# Antibody Fv design against FAM136A

The target is protein FAM136A from Trebouxiophyceae.

Target sequence: MTSEQRAEGVKQAMKEFVDEVDRNYLRPLQKEAFLGSAQCCDTAATQEDLQSCCDRCQAPTTAAQNFVNQVLQDFSARLQRCTIRCQDQAQEILPPQPSQQQIAQAQSSLSSCFADCAEEYERQVPKLRQQTLQQLRQSRQSAGY

Starting Fv, numbered sequentially along each chain: VH: DVQLKQSGPGLVQPSQSLSITCTVSGFSLSLNDIHWVRQSPGKGLEWLGVIDDIGFTDYNAAFISRLTISKDNSKSQVFFKMNSLQANDTGIYYCGRSGLFVIKLYWGQGTSVTVSS VL: DIQMTQTTSSLSASLGDRVTISCRASQDKKIYINWYQQKPDGTVKLLIYYKLFLESGVPSRFSGSGSGTDYSLTISNLEQEDIATYFCQQYNGGGYTFGGGTKLEIK

This is the structural model for those sequences.
């Protein structure tokens, strides 16, 4: 498989994970925040009370979104460090004035290294998913949602 | 093959907003980042911001107060909106694709924008 | 932020010449250098990525080099179609920064 086909595999796995988290956890929380905010409109005595009430309703959803975003950013950063290492390795094997054939060989080695990064990180997605969902469930139980 | 096609108005009045749509083909927005770059007579090429494959945005600090980048993966479209344009915002605005493993840009055709005073 | 400087804004050369376009980084940090060609009609295309690698479809007369803060694009055997402005561009994880460009004209 090409390095681009391997990259599509890891990205597709992460997209499916994000879609599951949205459908099963983040979207229901956001709905609860909207319903609570609607209730705030009926019960708040002042404009300041209304804003405070709505902020409290939104807080659990914001916390969950921030946690998921940090998981995704950490995963992307780790994968990027893997691909940066590939780029460094491809340049390190070249002499100061490489021939076109040597450059082409290094370019092929780079592509293979990228494919290995993608495969390694795709294999990590199931564990990342389990850990993220477990933490979201624990957070929701603690907050009463 | 990879293509980025840009649409949007070429003439903008001062203080108005600029909107450009970048429509892509040959790759998936859910797997690629889209950058925005402009070229102006006074400042040359400037990186404006990016929307990544999962939808996070990052902006040049000079533009963060008036720039919004968004996308619709199902339509293969990226949306660029910049508010409060002035004469020094005149230039050519480009969208550009970068991928997971390659931090290089493949550019759209550009949108020539004139802000007439 | 790392700034990229192309001190030569315009360059004239003859057909068949070997031309070198320079680009300097403001700091000696790990950066990834790309080179772009902008034709007079505004069309921009990638020539060289990661300092050395030739993009598919780009003639082999283009090559890149450099280390530390100093980077170069070399055009051997200059041709009429090479009339363009050439930009270096860096990325180090914090965004993209471009050189000011070098306009290449043929005598």
């Amino acid at each position: 498989m090409t390095s681009e086909q391997r990259a599509e595999g890891v990205k597709q796995a992460m997209k499916e994970f994000v879609d599951e988290v949205d459908r099963n956890y983040l979207r229901p929380l956001q709905k609860e925040a909207f319903l609570g905010s609607a209730q705030c409109c009926d019960t708040a005595a002042t404009q300041e009370d209304l804003q405070s009430c709505c902020d409290r309703c939104q807080a659990p959803t914001t916390a969950a979104q921030n946690f998921v975003n940090q998981v995704l950013q950490d995963f992307s950063a780790r994968l990027q460090r893997c691909t940066i290492r590939c780029q460094d390795q491809a340049q390190e094997i070249l002499p100061p004035q490489p021939s076109q054939q040597q450059i082409a060989q290094a370019q092929s080695s780079l592509s293979s290294c990228f494919a290995d990064c993608a495969e390694e990180y795709e294999r990590q997605v199931p564990k990342l998913r389990q850990q993220t969902l477990q933490q979201l469930r624990q957070s929701r139980q603690s907050a009463g949602y | 093959d990879v293509q980025l096609k840009q649409s949007g108005p070429g003439l903008v009045q001062p203080s108005q907003s600029l909107s450009i749509t970048c429509t892509v083909s040959g790759f998936s927005l859910s797997l690629n980042d889209i950058h925005w770059v402009r070229q102006s007579p006074g400042k040359g090429l400037e990186w404006l911001g990016v929307i990544d494959d999962i939808g996070f945005t990052d902006y040049n600090a000079a533009f963060i107060s008036r720039l919004t980048i968004s996308k619709d993966n199902s339509k293969s479209q990226v949306f660029f909106k910049m508010n409060s344009l002035q004469a020094n915002d005149t230039g050519i605005y480009y969208c550009g694709r970068s991928g997971l493993f390659v931090i290089k840009l493949y550019w759209g055709q550009g949108t020539s924008v004139t802000v007439s005073s | 932020d790392i700034q990229m400087t192309q001190t030569t804004s315009s360059l004239s050369a003859s057909l068949g010449d070997r031309v070198t376009i320079s680009c300097r980084a403001s700091q000696d940090k790990k950066i990834y250098i790309n080179w772009y060609q902008q034709k007079p009609d505004g069309t921009v295309k990638l020539l060289i990525y990661y300092k050395l690698f030739l993009e598919s479809g780009v003639p082999s007369r283009f090559s890149g080099s450099g280390s530390g803060t100093d980077y170069s694009l070399t055009i051997s055997n200059l041709e009429q179609e090479d009339i363009a402005t050439y930009f270096c561009q860096q990325y180090n994880g914090g965004g993209y920064t471009f050189g000011g460009g070098t306009k290449l004209e043929i005598k």

All structures and binding effects described here were predicted by computation, and none was measured experimentally.

## Round 1

VL Y32R, in CDR-L1, was predicted to be advantageous and gave the new working design. The tyrosine had rested against target Ile84 and Gln87, whereas arginine formed a salt bridge with target Asp88. VL Tyr50 also gained a hydrogen bond to that aspartate's backbone. Charge pairing apparently suited this helix better than the ring's packing.

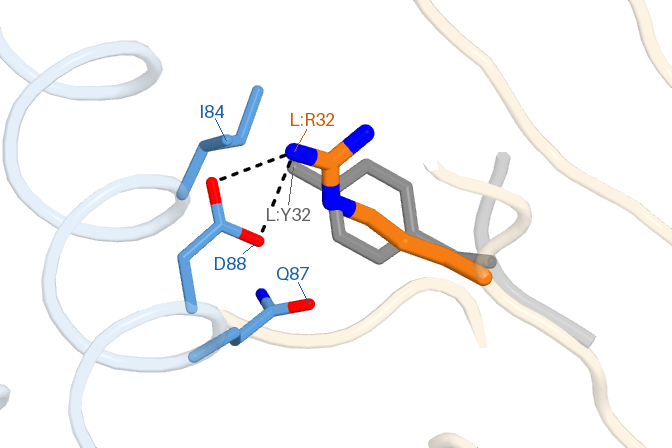
VL Y32R beside target Ile84, Gln87 and Asp88, with the old side chain gray, the new one orange and target residues blue. Dashes in these pictures mark polar contacts in a single prediction; a bond that most other predictions lack is treated as absent in the text.

## Round 2

VH L31W, in CDR-H1, ranked lower and was dropped. Tryptophan kept the leucine's contact with target Lys11 and reached Gln12, but VH Ser30 lost target Lys15 and VL Tyr50 lost its hydrogen bonds to target Asp88. The bulky ring may have shifted how the loop sat.

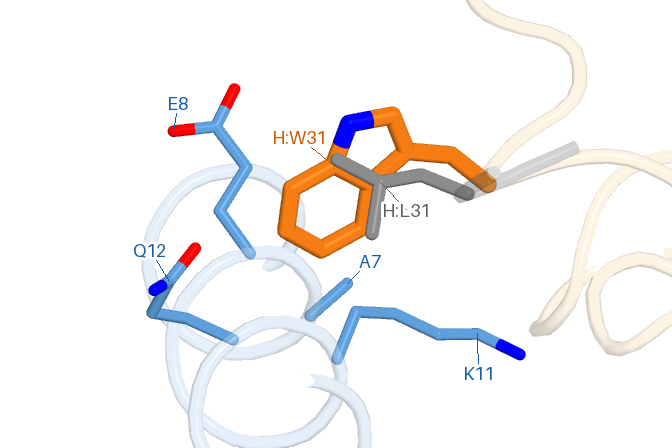
VH L31W with target Ala7, Glu8, Lys11 and Gln12.

## Round 3

With VH D53I, VL R32S and VL L52K together, the modelled interface deteriorated, so the working design stood. VH Ile53 exchanged a salt bridge to target Lys11 for packing against Met14, and VL position 52 stayed peripheral. VL Ser32 could not replace the arginine's bridge to target Asp88, a plausible cost that this combination did not isolate.

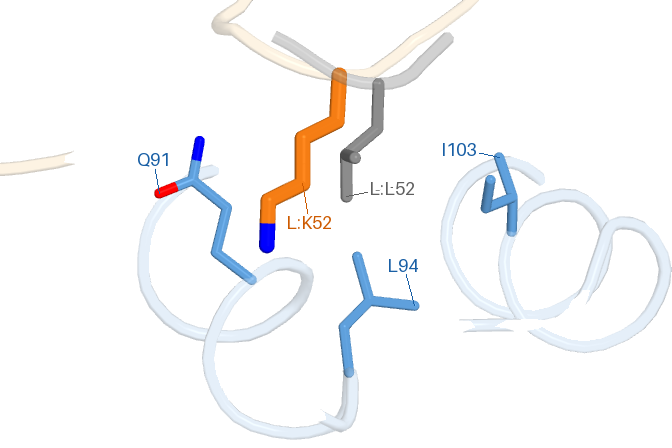
VL L52K near target Gln91, Leu94 and Ile103.

## Round 4

VL L52V, in CDR-L2, was predicted to be tolerated but was not adopted. Both side chains only grazed target Leu94 and Ile103, with valine also brushing Gln91, so shortening the residue probably gave up little.

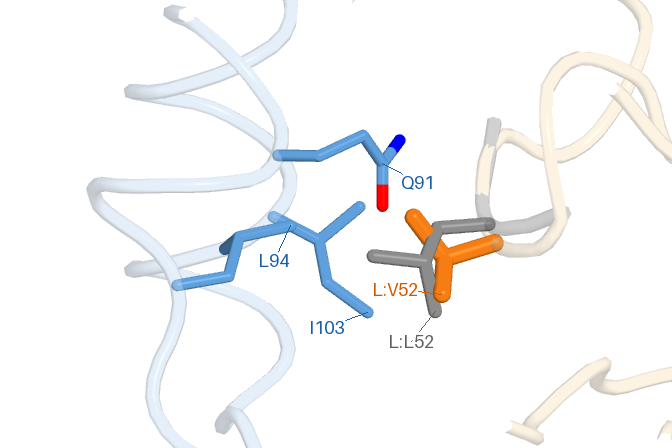
VL L52V near target Gln91, Leu94 and Ile103.

## Round 5

VH I54N, in CDR-H2, left the ranking essentially level and was not kept. Asparagine lost the isoleucine's hydrophobic contact with target Leu72, while VL Arg32 gained a hydrogen bond to target Gln87. VL Tyr50 again lost its bonds to target Asp88, suggesting that their loss alone did not explain round 2.

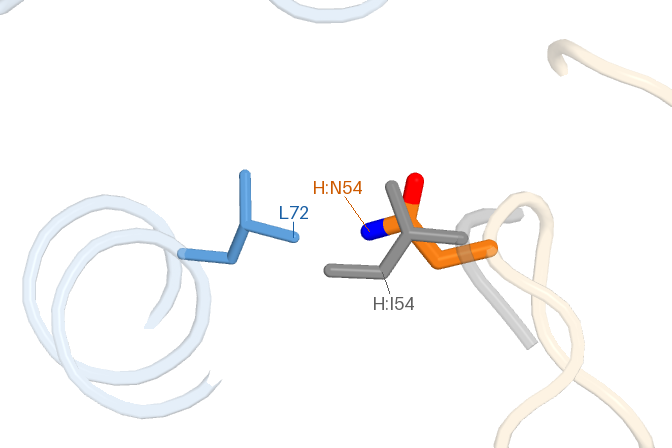
VH I54N beside target Leu72.

## Round 6

VH F56W with VL Y91G was predicted to be damaging, and both were discarded. VH Phe56, in CDR-H2, had covered target Asn69, Leu72 and Gln73. Tryptophan retained only Asn69, and VH Ile54 also lost Leu72. The larger ring may have fitted poorly, although VL position 91, without a lasting target contact in either form, could have mattered indirectly.

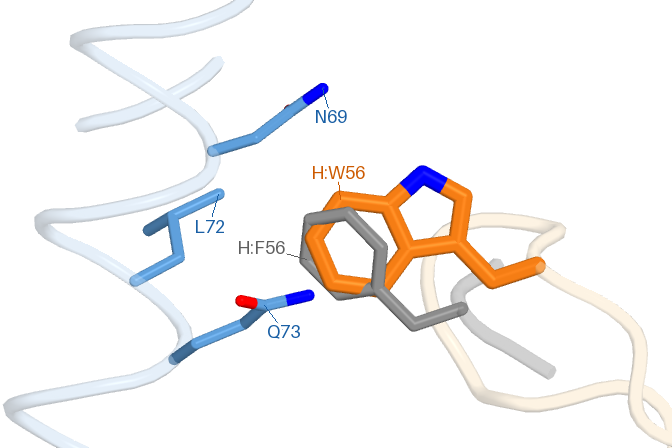
VH F56W with target Asn69, Leu72 and Gln73.

## Round 7

The CDR-H2 pair VH D53W and I54L ranked higher and entered the working design. Tryptophan gave up the aspartate's salt bridge but lay against target Lys11 and Met14, while leucine preserved the contact with target Leu72. VL Lys30 gained a bridge to target Glu92. A broad ring could cover both methionine and the lysine's hydrocarbon stem, though neither replacement was tested alone.

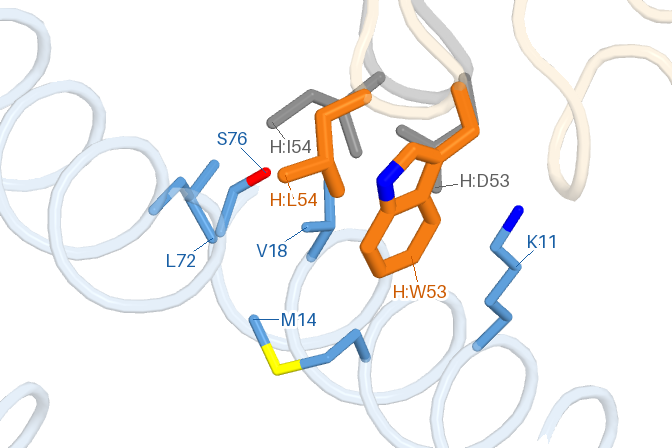
VH D53W and I54L with target Lys11, Met14, Val18, Leu72 and Ser76.

## Round 8

Combining VH F56Y, VL Y49D and VL Y50N made the modelled interface deteriorate sharply, and none was retained. VH Tyr56 only skimmed target Asn69 and Leu72. At VL framework position 49, aspartate lost the hydrogen bond to target Gln107. In CDR-L2, Asn50 lost the tyrosine's packing against target Gln87 and its backbone hydrogen bond to Gln91. With separate patches weakened, no single cause stood out.

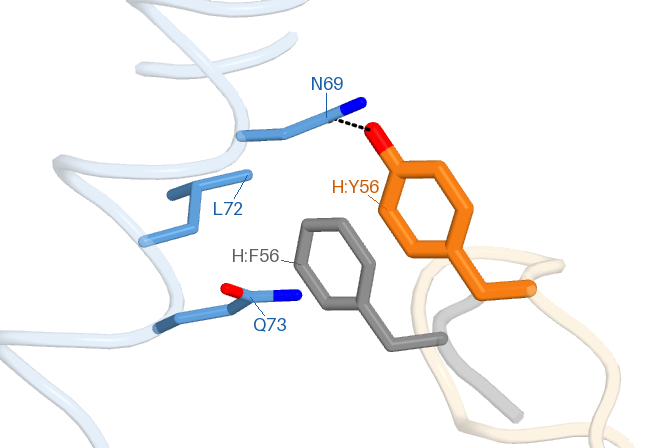
VH F56Y with target Asn69, Leu72 and Gln73.

## Round 9

VL Y49D, Y50E and L52T ranked far lower and were set aside. VL Asp49 again failed to bond with target Gln107, and Thr52 remained marginal. VL Glu50 still met target Gln87 but lost the backbone bond to Gln91 and brought negative charge near Asp88. Repulsion probably compounded the loss of the tyrosines.

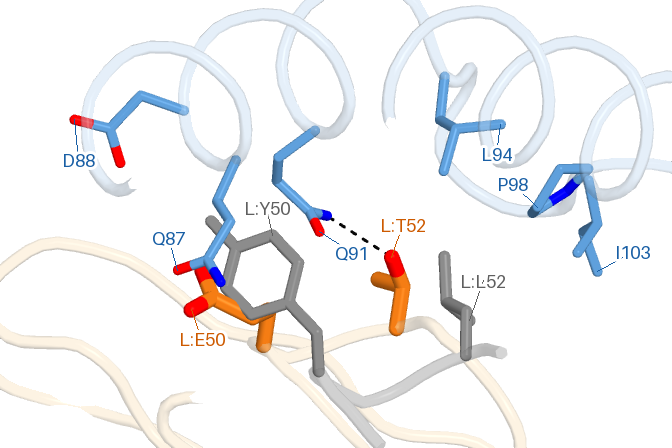
VL Y50E and L52T with target Gln87, Asp88, Gln91, Leu94, Pro98 and Ile103.

## Round 10

VH N32Y with VH G99S made no appreciable predicted difference, leaving the working design unchanged. In CDR-H1, Asn32 had merely brushed target Lys11, while tyrosine hydrogen-bonded to target Glu4 and Glu8. Position 99, in CDR-H3, stayed out of regular contact. The new bonds may only have offset the cost of taking those glutamates away from water.

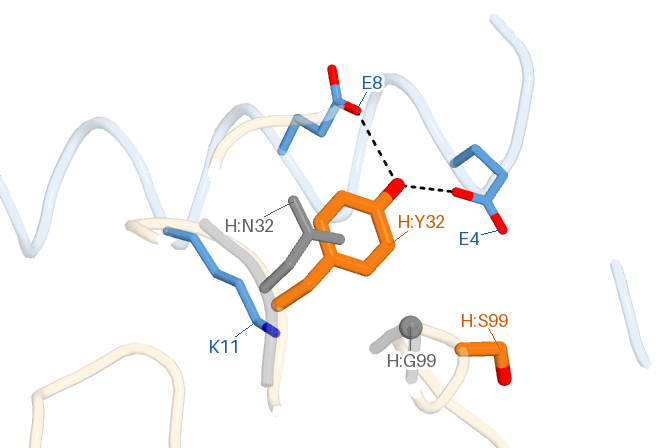
VH N32Y and G99S with target Glu4, Glu8 and Lys11.

## Round 11

VH F56V, VH F101Y and VL Y91E were predicted to be damaging as a set and went no further. In CDR-H3, Tyr101 kept the phenylalanine's contacts with target Ser3, Ala7, Thr83 and Phe114, adding Ala118 and hydrogen bonds to the backbone of Ser3 and Ala7. VH Val56 lost target Asn69, and VL Glu91 scarcely reached target Gln80. The contacts did not clearly explain the decline.

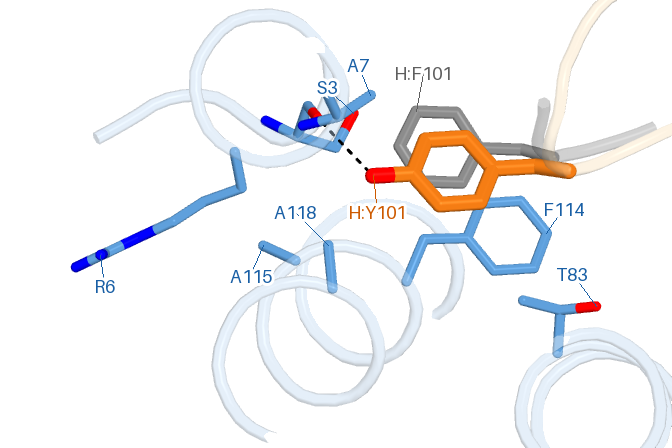
VH F101Y with target Ser3, Arg6, Ala7, Thr83, Phe114, Ala115 and Ala118.

## Round 12

VH N32Y paired with VL F53E ranked much lower and was rejected. VL Phe53, in CDR-L2, had spanned target Ile103, Ala106, Gln107 and Leu110. Glutamate only grazed Gln107, and VL Tyr49 lost its bond there. VH Tyr32 made just faint contacts, but it had been tolerated in round 10, so placing charge on a largely hydrophobic patch was the likelier problem.

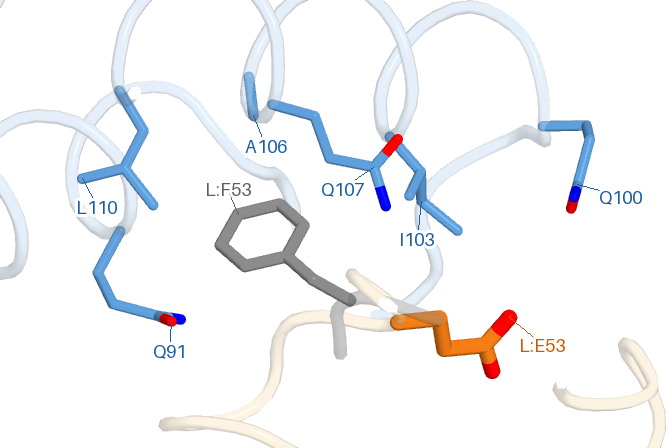
VL F53E with target Gln91, Gln100, Ile103, Ala106, Gln107 and Leu110.

## Round 13

VH L100F with VL I31L was predicted to be neutral and was not carried forward. In CDR-H3, phenylalanine kept the leucine's contacts with target Ala7, Lys11 and Leu79 and added Val10. VL position 31 made no sustained contact either way. The site seemed to accept either hydrophobic side chain.

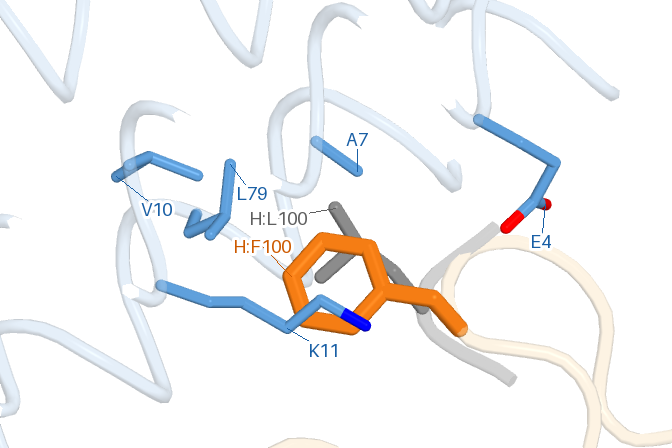
VH L100F with target Glu4, Ala7, Val10, Lys11 and Leu79.

## Round 14

Under VH L31H and VL F53L, the modelled interface deteriorated greatly, and the working design was retained. VH His31 preserved the contacts with target Lys11 and added a hydrogen bond to Glu8. VL Leu53 held target Gln107 but lost Ile103, Ala106 and Leu110. Alongside round 12, this suggested that the patch needed a ring's breadth as well as hydrophobicity, though histidine may have contributed.

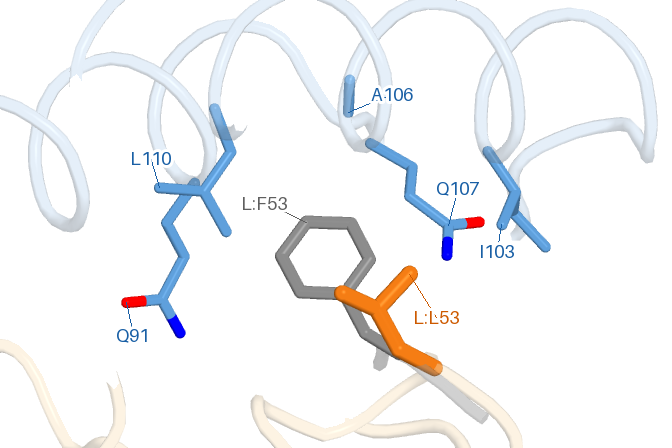
VL F53L with target Gln91, Ile103, Ala106, Gln107 and Leu110.

## Round 15

VH N32Y, L100F and F101G improved the modelled interface and were all carried forward. With the ring gone from position 101, VH Phe100 took over target Thr83 and Phe114 and reached Ala118. It kept Ala7 and Leu79, left Lys11 and gained a backbone hydrogen bond to Glu4. VH Gly101 preserved the backbone bond to target Gln87, while VH Tyr32 bonded to and rested against target Glu8.

Both N32Y and L100F had appeared in neutral rounds. Glycine may have made room for the neighboring ring to settle between the helices, but its effect was not isolated.

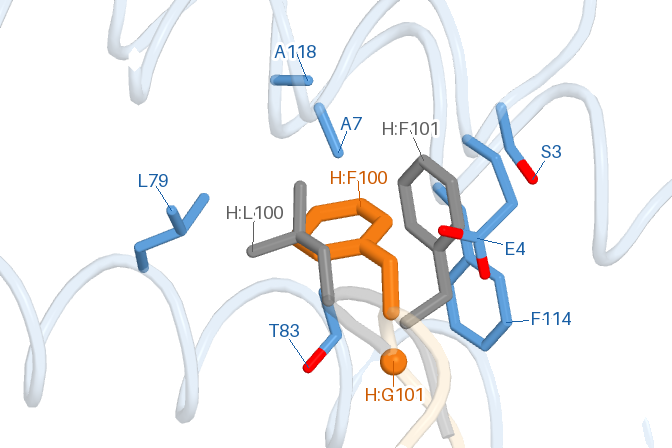
VH L100F and F101G with target Ser3, Glu4, Ala7, Leu79, Thr83, Phe114 and Ala118.

## Round 16

VH G99S, VL I31L and VL G95K were predicted to be tolerated, without benefit, and were left out. VH position 99 only brushed target Glu4 in either form, and neither VL position engaged the target consistently, which probably explained the level result.

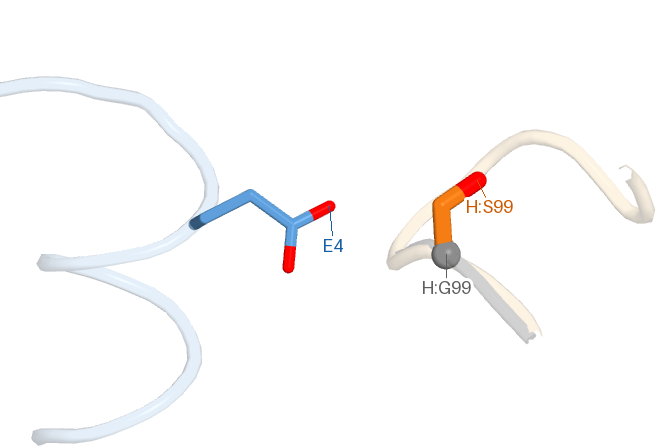
VH G99S near target Glu4.

## The final design and the target's preferences

The best design came from round 15 and carried VL Y32R with VH N32Y, D53W, I54L, L100F and F101G. It ranked far higher than the start, with a confidently predicted interface.

Final sequence: VH: DVQLKQSGPGLVQPSQSLSITCTVSGFSLSLYDIHWVRQSPGKGLEWLGVIDWLGFTDYNAAFISRLTISKDNSKSQVFFKMNSLQANDTGIYYCGRSGFGVIKLYWGQGTSVTVSS VL: DIQMTQTTSSLSASLGDRVTISCRASQDKKIRINWYQQKPDGTVKLLIYYKLFLESGVPSRFSGSGSGTDYSLTISNLEQEDIATYFCQQYNGGGYTFGGGTKLEIK

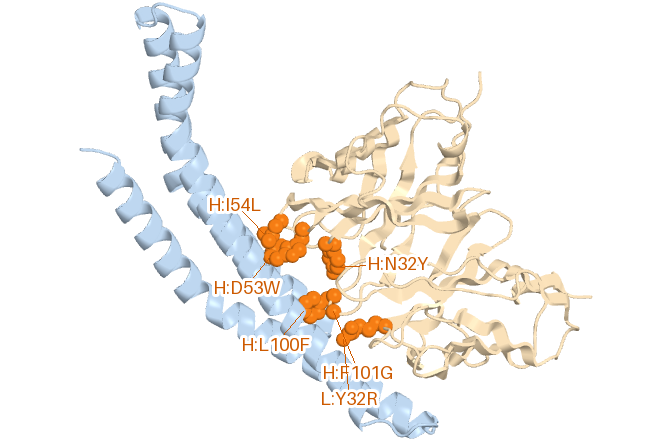
The final complex, with the target pale blue, the binder pale orange and side chains that differ from the start as orange spheres.

The predictions favored aromatic coverage of the target's helices. VL Phe53 lay across target Ile103, Ala106, Gln107 and Leu110, and VH Phe56 across target Asn69, Leu72 and Gln73. VH Phe100, beside Gly101, occupied the site lined by target Ala7, Leu79, Thr83, Phe114 and Ala118. VH Trp53, introduced with Leu54, covered target Lys11 and Met14, with VH Leu31 also against Lys11.

Among polar contacts, the clearest preference was for positive charge near target Asp88, supplied by VL Arg32 alongside Lys30. The favored design also had tyrosines at VL 49, VL 50 and VH 32, bonding to target Gln107, Gln87 and Glu8 respectively.

The predictions argued against acidic residues at VL 49, 50 and 53, smaller side chains at VL 53, and replacing VH Phe56, although all that evidence came from combined replacements. Tryptophan at VH 31 was disfavored on its own. The replacements tried at VL 31, VL 95 and VH 99, along with valine at VL 52 and asparagine at VH 54, offered little predicted gain or loss.